# Nanobody substitutions against the ribonuclease P protein component

Target, ribonuclease P protein component: MIRETRLRRREDFQRVLSAGRSKSDSLLILKTAPGSTESSRIGIVTSKKLGCAVVRNRVRRRLREILRKAEIKNSIDAVFIARSSAASVPFAELEASACNLMKRVGLVSS

Starting nanobody, numbered sequentially along the chain: QVQLQESGGGLVQAGGSLRLSCAVSGSLSSNTAMDWYRQAPGKQRELVASLFSNGDTDYADSVKGRFTITRDNAKNTVYLQMNSLKPEDTAVYYCHALDIDISAGLTIYEYWGQGTQVTVSS

Modelled complex:
């Protein structure tokens, strides 16, 4: 099992955001595109409307924890976009949203 | 400066149809989600439909198969076609844009319209 890494380059974000397959719910948007590396690369984007830096970092850490537990397919670039509502929900609700979206967009096996 | 203005709401009998419009003034980047939300009295605002820059759409289960989100790029307008309307669809409907500016370090801008009332009588 190859662990996912972080998506970091601006051009990779642009490619995934503009052309990626997209699924959404009230908490998150998840976009995926074919990756250029064997390991999958996952980016997380949060807005300032989510809250202050502490709040935004908490949402990021929760999503990274969920990703750590998931069996992510290889060679996929993905971006999570946290809607402002994601800051105020229990972890279990965020986890249910993320897991559902990952299945629907094809980032994990069904 | 981006502004969203909804129109097309009104009173309709159950089983009827309405088309909501959201006129977009100003410029959005190529990295957007255009959404419709709704808020019924005493309830939280809920996501109804999303349209992504690549043409993908997604819908809440409660409206899937009945509502269709589309965009007319020439008119810079987003539509929500609502068919087979039910009393439960009664709400204020809001247009929303989520715009990601990659050049500014992945800065997210969100824009809301003022809302348009949809009332479905039985």
């Amino acid at each position: 099992m190859i662990r996912e890494t972080r998506l970091r380059r601006r051009e990779d974000f642009q490619r995934v955001l503009s052309a990626g397959r997209s699924k959404s719910d009230s908490l998150l948007i998840l976009k995926t595109a074919p990756g250029s590396t064997e390991s999958s690369r996952i980016g997380i984007v949060t807005s300032k409307k989510l809250g202050c830096a502490v709040v935004r970092n908490r949402v990021r850490r929760r999503l990274r924890e969920i990703l750590r537990k998931a069996e992510i397919k290889n060679s996929i670039d993905a971006v999570f976009i946290a809607r402002s509502s994601a800051a105020s929900v229990p972890f279990a609700e965020l986890e249910a949203s993320a897991c559902n979206l990952m299945k629907r967009v094809g980032l994990v096996s069904s | 400066q981006v502004q969203l203005q909804e129109s097309g709401g009104g009173l309709v009998q159950a089983g009827g149809s309405l088309r909501l419009s959201c006129a977009v003034s100003g410029s959005l980047s190529s990295n957007t989600a255009m959404d419709w939300y709704r808020q019924a009295p005493g309830k939280q605002r809920e996501l109804v439909a999303s349209l992504f820059s690549n043409g993908d759409t997604d819908y809440a289960d409660s409206v899937k198969g009945r509502f269709t989100i589309t965009r007319d790029n020439a008119k810079n307008t987003v539509y929500l076609q609502m068919n087979s309307l039910k009393p439960e669809d009664t709400a204020v409907y809001y247009c929303h844009a989520l715009d990601i500016d990659i050049s500014a370090g992945l800065t997210i801008y969100e824009y809301w319209g003022q809302g348009t009332q949809v009332t479905v009588s039985s």

All structures and outcomes described here were computed, and none was measured experimentally.

## 1. Thr32Val, Ile100Val and Leu106Pro

Thr32 in CDR1 had no stable contact; in CDR3, Ile100 packed against target Leu17 and Ile81, and Leu106 against target Phe13 and Val45. The mutant ranked far worse than the starting design, which remained the reference. Val32 reached target Ile29 and Ile81 and Pro106 retained the leucine's partners, but Val100 lost Ile81 and binder Asn31 disengaged. Shortening residue 100 may have loosened the hydrophobic packing.

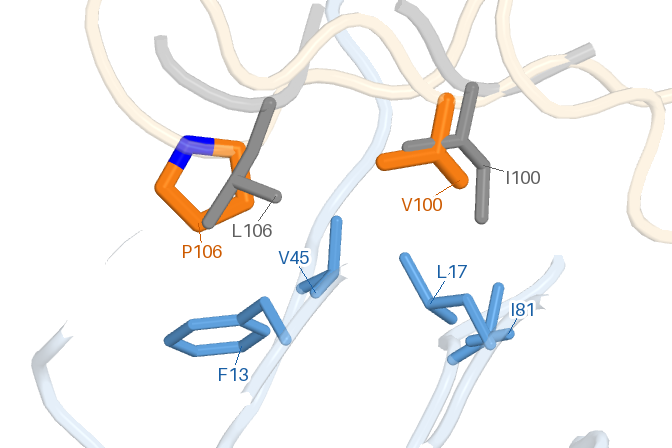
Leu106Pro and Ile100Val near target Phe13, Leu17, Val45 and Ile81, with old side chains gray, new ones orange and target residues blue. Here and below, any dashes link polar atoms that lie close in one sampled model; the text follows the consensus of the predictions, so the two can differ.

## 2. Ser30Thr, Phe52Val and Leu106Tyr

Ser30 (CDR1) grazed target Gln14, Phe52 (CDR2) lay against target Ser22, Ser24 and Ile29, and Leu106 covered target Phe13 and Val45. Predicted binding was much weaker. Thr30 made no lasting contact and Tyr106 preserved the leucine's partners, whereas Val52 reached only Ser22, suggesting that valine could not replace the broad aromatic ring.

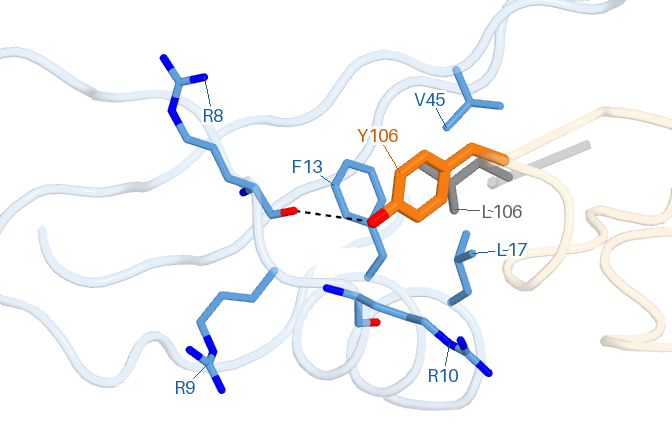
Leu106Tyr near target Arg10, Phe13, Leu17 and Val45.

## 3. Ser53Asn, Leu98Asn and Ile108Leu

Ser53 (CDR2) brushed target Leu17 and Ser18; in CDR3, Leu98 contacted target Ile81, and Ile108 target Val45, Thr46 and Ser47. This mutant ranked better and became the reference.

Asn53 hydrogen-bonded to target Lys31 and the Leu17 backbone. Asn98 met target Ile29 and hydrogen-bonded to Arg83, which lost its bond to binder Tyr37. Leu108 packed against target Ser47 and Ile81, and its backbone paired with those of Thr46 and Lys48. The added polar pairing plausibly helped, although no substitution was tested alone.

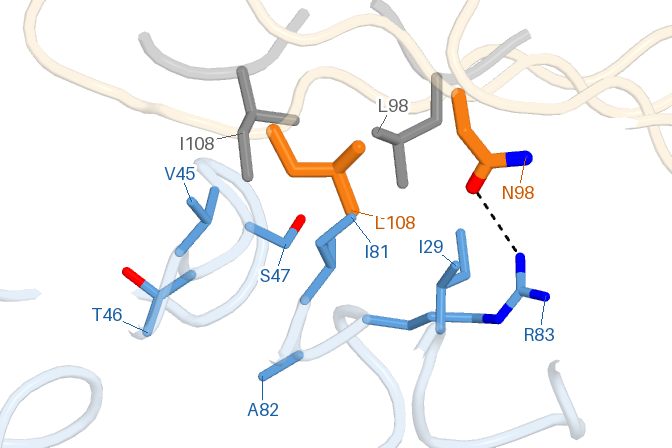
Ile108Leu and Leu98Asn near target Ile29, Thr46, Ser47, Ile81 and Arg83.

## 4. Asp35Asn, Phe52Trp and Ile100Phe

Asp35 (CDR1) formed a salt bridge with target Arg83, Phe52 spanned target Ser22 to Ser24 and Ile29, and Ile100 contacted target Leu17, Val45 and Ile81. The mutant was markedly inferior by the score. No reliable pose emerged, so charge loss and crowding by the larger rings remained conjectures.

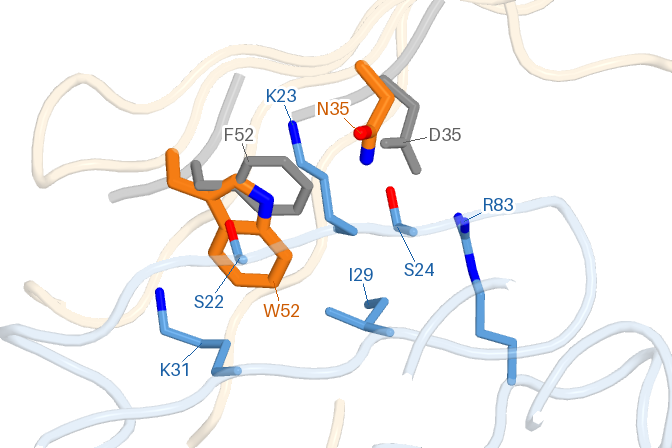
Phe52Trp and Asp35Asn near target Ser22, Ser24, Ile29 and Arg83.

## 5. Phe52Ser, His96Pro and Ile102Val

Phe52 covered target Ser22 to Ser24 and Ile29; in CDR3, His96 grazed target Arg83 and Ile102 contacted target Arg10, Gln14 and Leu17. The combination was predicted to be very harmful. Ser52 scarcely reached the target, Pro96 had no stable partner and Val102 lost Leu17. Ring removal was again a likely cause, though proline may also have strained the backbone.

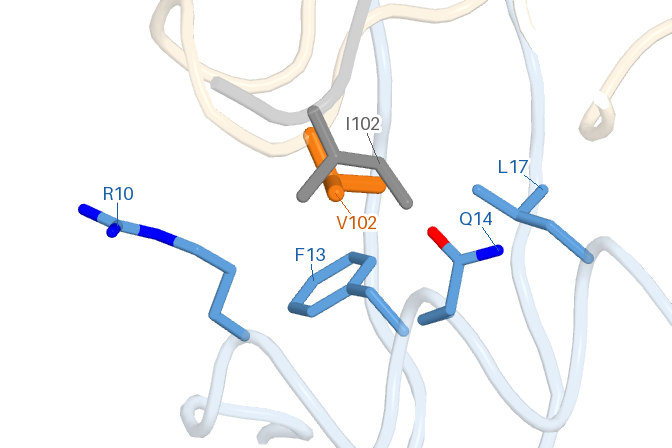
Ile102Val near target Arg10, Phe13, Gln14 and Leu17.

## 6. Ile100Asn and Ser103Asp

Ile100 rested on target Leu17, Val45 and Ile81, while Ser103 (CDR3) lightly touched target Arg10. The mutant was predicted to bind more weakly. Asp103 gained a salt bridge with Arg10, but Asn100 kept only Leu17. A polar amide on this hydrophobic patch probably cost more than the ion pair returned.

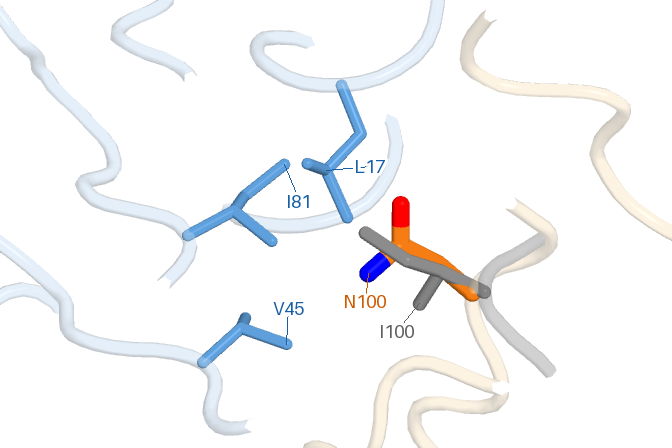
Ile100Asn near target Leu17, Val45 and Ile81.

## 7. Asp56Glu and Leu106Pro

Asp56 (CDR2) hydrogen-bonded to the backbone of target Ser22, and Leu106 now touched only target Phe13. The mutant was superior by the score and replaced the reference.

The longer Glu56 kept the backbone bond and added both a bond to the Ser22 side chain and packing against target Arg21. Pro106 contacted Phe13 and target Val45, which binder Ile100 relinquished. Greater reach and a stiffer loop may each have contributed. Proline's presence in mutant 1 suggested that its companions or background had caused that loss.

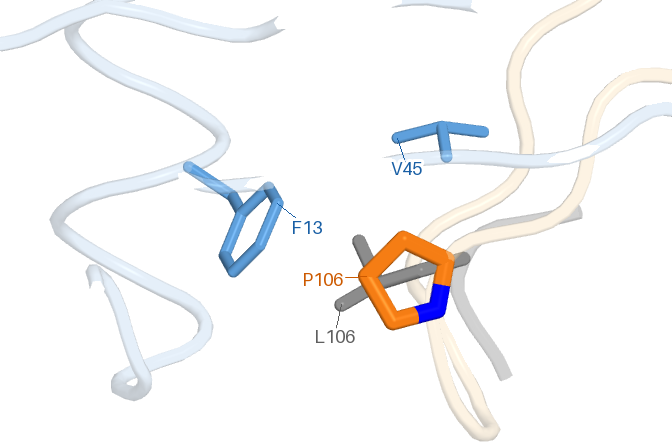
Leu106Pro near target Phe13 and Val45.

## 8. Asn31Tyr and Asn54Thr

Asn31 (CDR1) hydrogen-bonded to target Gln14 and touched Leu17; Asn54 (CDR2) bonded to the backbone of target Gly20. The pair was predicted to be harmless, and the reference was retained. Tyr31 had no persistent contact, and Thr54 packed against target Ala19. The original bonds appeared dispensable or were offset by new packing.

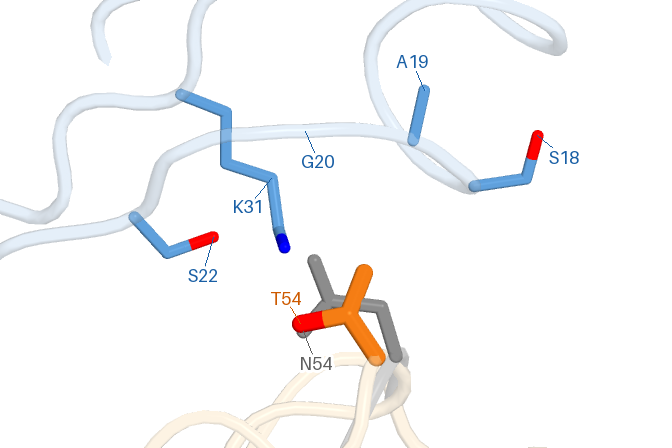
Asn54Thr near target Ser18, Ala19 and Gly20.

## 9. Asn98Lys and Leu108Ser

Asn98 engaged target Ile29 and Arg83, while Leu108 packed against target Ser47 and Ile81 and paired with the Thr46 and Lys48 backbones. The ranking fell sharply. Lys98 touched Ile81 and bonded to the target Ala82 backbone, and Ser108 retained only the Thr46 pairing. Lost nonpolar bulk and a positive charge near Arg83 were both plausible penalties.

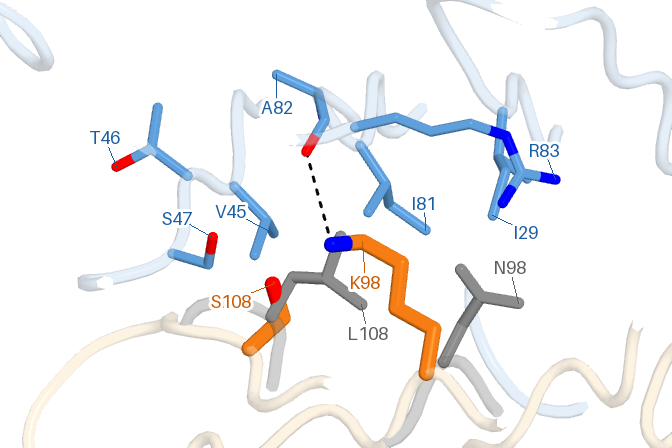
Leu108Ser and Asn98Lys near target Thr46, Ile81, Ala82 and Arg83.

## 10. Pro106Ala and Glu110Asp

Pro106 lay against target Phe13 and Val45, and Glu110 (CDR3) hydrogen-bonded to target Ser47, Lys49 and Ser84 and contacted Arg83. The mutant was predicted to bind far more weakly. Ala106 kept the proline's partners, whereas Asp110 held only Ser47 and Lys49. Aspartate was probably too short to reach Ser84, although added loop flexibility could also have mattered.

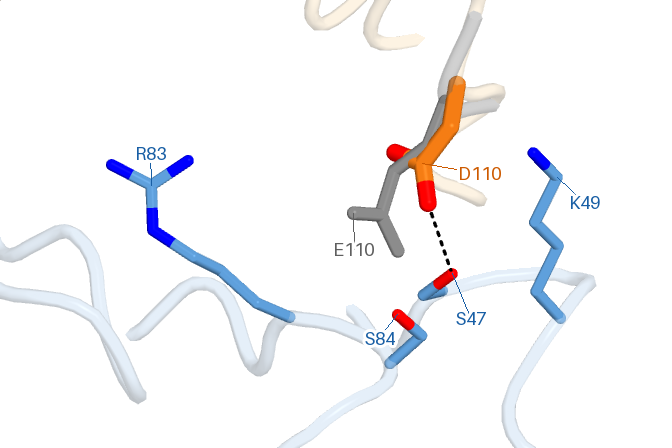
Glu110Asp near target Ser47, Lys49, Arg83 and Ser84.

## 11. Asn53Tyr and Leu108Tyr

Asn53 bonded to target Lys31 and the Leu17 backbone, and Leu108 sat against target Ser47 and Ile81. By the score, the mutant was greatly inferior. Tyr53 found no stable partner. Tyr108 preserved the leucine's contacts and bonded to target Arg83, which parted from binder Glu110. The lost Asn53 bonds or crowding around Arg83 may have outweighed that addition.

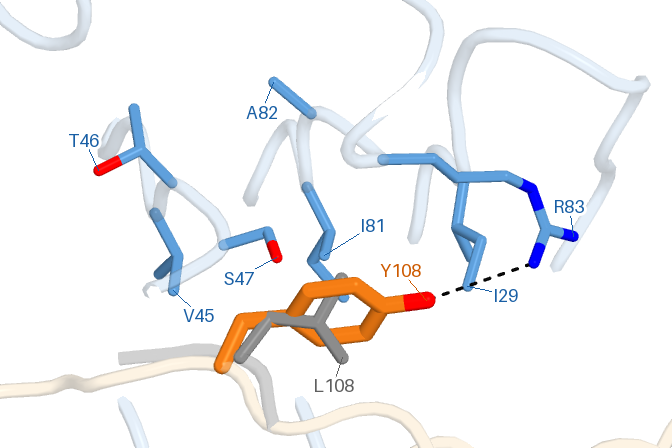
Leu108Tyr near target Ser47, Ile81 and Arg83.

## 12. Asn98Ile, Pro106Asp and Thr107His

Within CDR3, Asn98 engaged target Ile29 and Arg83, Pro106 target Phe13 and Val45, and Thr107 target Lys48. These substitutions together ranked much worse. Ile98 lost the hydrogen bond to Arg83, Asp106 left the hydrophobic patch and His107 made no steady contact. With all three positions weakened, no single cause could be assigned.

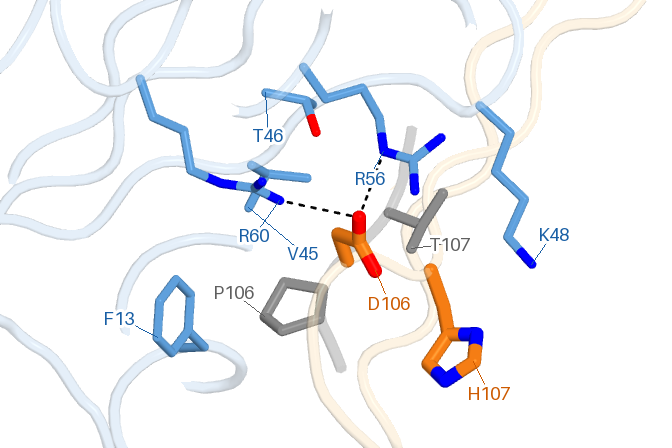
Pro106Asp and Thr107His near target Phe13, Val45, Thr46 and Lys48.

## 13. Phe52Val and Leu108Phe

Phe52 packed along target Ser22 to Ser24 and Ile29, and Leu108 against target Ser47 and Ile81. Computed binding weakened greatly. The complex could not be placed with confidence, leaving no contacts to interpret, but the result echoed earlier mutants with a small residue 52 or an aromatic residue 108.

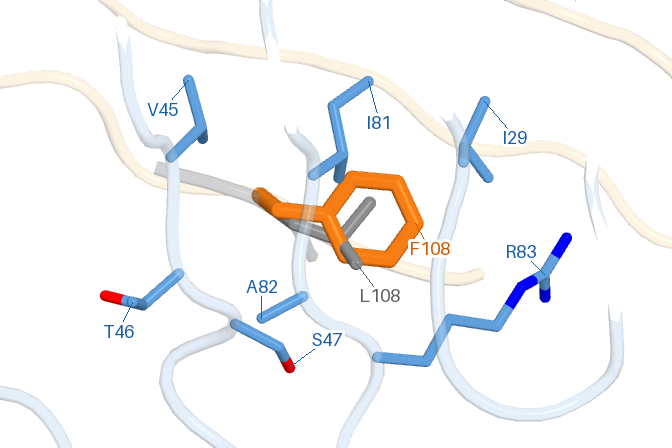
Leu108Phe near target Val45, Ser47, Ile81 and Arg83.

## 14. Ile100Lys and Leu108Val

Ile100 contacted target Leu17 and Ile81, and Leu108 target Ser47 and Ile81. The pair was predicted to be strongly harmful. Val108 kept its backbone pairing but exchanged Ser47 for target Val45. Lys100 traded Ile81 for Val45, and binder Pro106 lost target Phe13 and Val45. A charge on this nonpolar surface may have disturbed the loop.

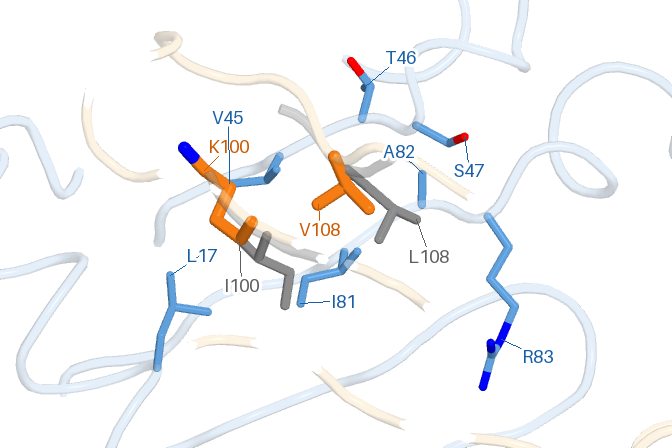
Leu108Val and Ile100Lys near target Leu17, Val45, Ser47 and Ile81.

## 15. Asn31His, Glu56Trp and Glu110His

Asn31 engaged target Gln14 and Leu17, Glu56 target Arg21 and Ser22, and Glu110 target Ser47, Lys49, Arg83 and Ser84. The mutant ranked far below the reference. Its pose was uncertain, but removing two carboxylates from beside basic target residues was a plausible cause.

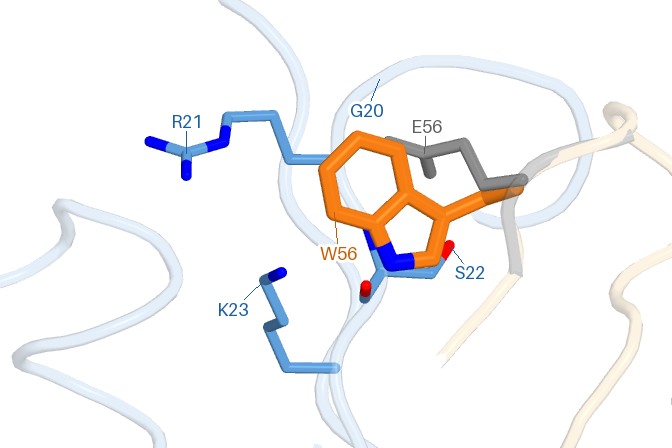
Glu56Trp, superimposed on the reference pose, near target Gly20, Arg21, Ser22 and Lys23.

## 16. Phe52Tyr and Ile102Val

Phe52 covered target Ser22 to Ser24 and Ile29, and Ile102 touched target Arg10 and Gln14. The ranking was essentially unchanged, so the reference stood. Tyr52 lost Ile29 but kept its other partners and hydrogen-bonded to Ser24, while Val102 retained only Arg10. A similarly sized ring seemed sufficient, and the tolerance of Val102 pointed to the other substitutions in mutant 5.

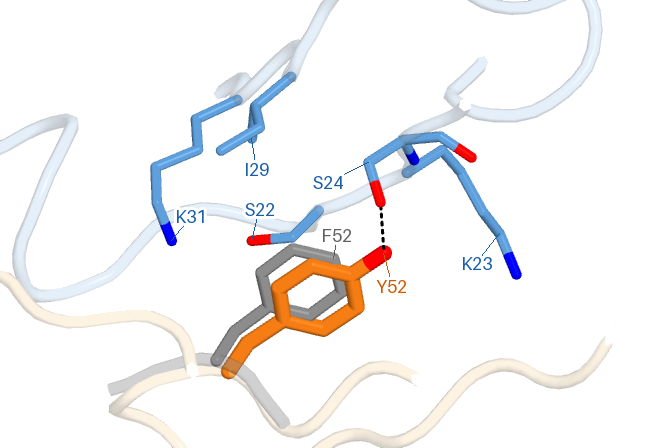
Phe52Tyr near target Ser22, Lys23, Ser24 and Ile29.

## 17. Asn54Asp and Ser103Gly

Asn54 bonded to the backbone of target Gly20, and the Ser103 backbone to target Arg10. Weaker binding was predicted. Asp54 only skimmed the target, Gly103 lost its contact and binder Asn31 disengaged. Because the Gly20 bond had been expendable in mutant 8, the new charge or glycine's flexibility seemed likelier causes.

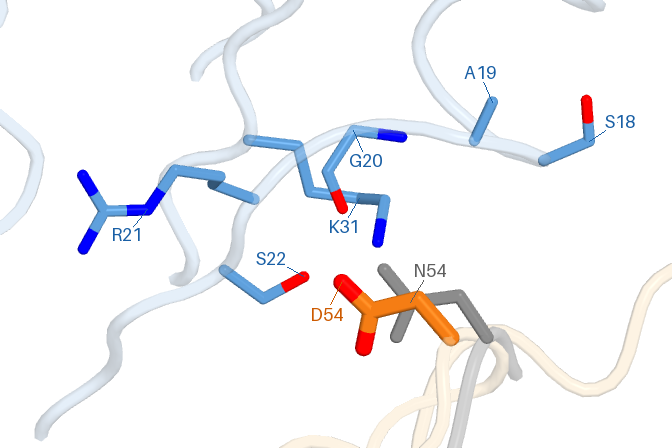
Asn54Asp near target Ala19, Gly20, Arg21 and Ser22.

## Final design and target preferences

Mutant 7 was the best overall, carrying Ser53Asn, Asp56Glu, Leu98Asn, Leu106Pro and Ile108Leu. It ranked above the starting design and had a confidently predicted interface.

Final sequence: QVQLQESGGGLVQAGGSLRLSCAVSGSLSSNTAMDWYRQAPGKQRELVASLFNNGETDYADSVKGRFTITRDNAKNTVYLQMNSLKPEDTAVYYCHANDIDISAGPTLYEYWGQGTQVTVSS

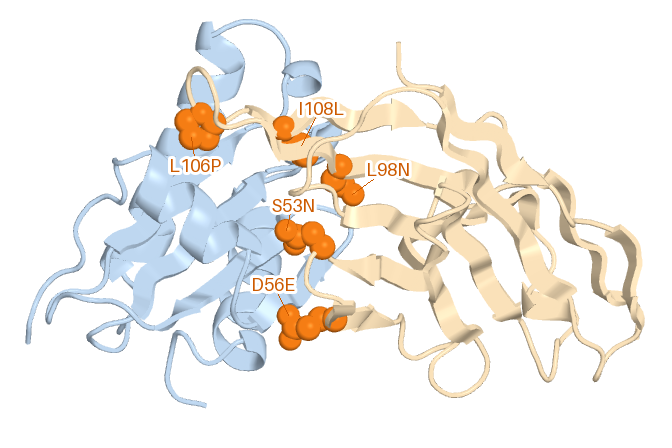
The final complex, with the target pale blue, the binder pale orange and side chains differing from the start as orange spheres.

Substitutions were always combined, so individual preferences were inferred. The predictions favored phenylalanine or tyrosine at binder position 52, over target Ser22 to Ser24. Nonpolar Ile100, Pro106 and Leu108 suited the patch formed by target Phe13, Leu17, Val45 and Ile81, with the Leu108 backbone also pairing with the target.

Around this core, the predictions favored hydrogen-bonding Asn53 and Asn98, facing target Lys31 and Arg83, and long acidic Glu56 and Glu110, reaching target Ser22 and Ser84. Binder Asp35 and the never-varied Asp58 supplied salt bridges to target Arg83 and Arg104, while positions 31, 54 and 102 tolerated some change. The predictions argued against small residues or tryptophan at 52, polar or resized residues at 100, smaller or aromatic residues at 108, and shortening or removing the acidic side chain at 110.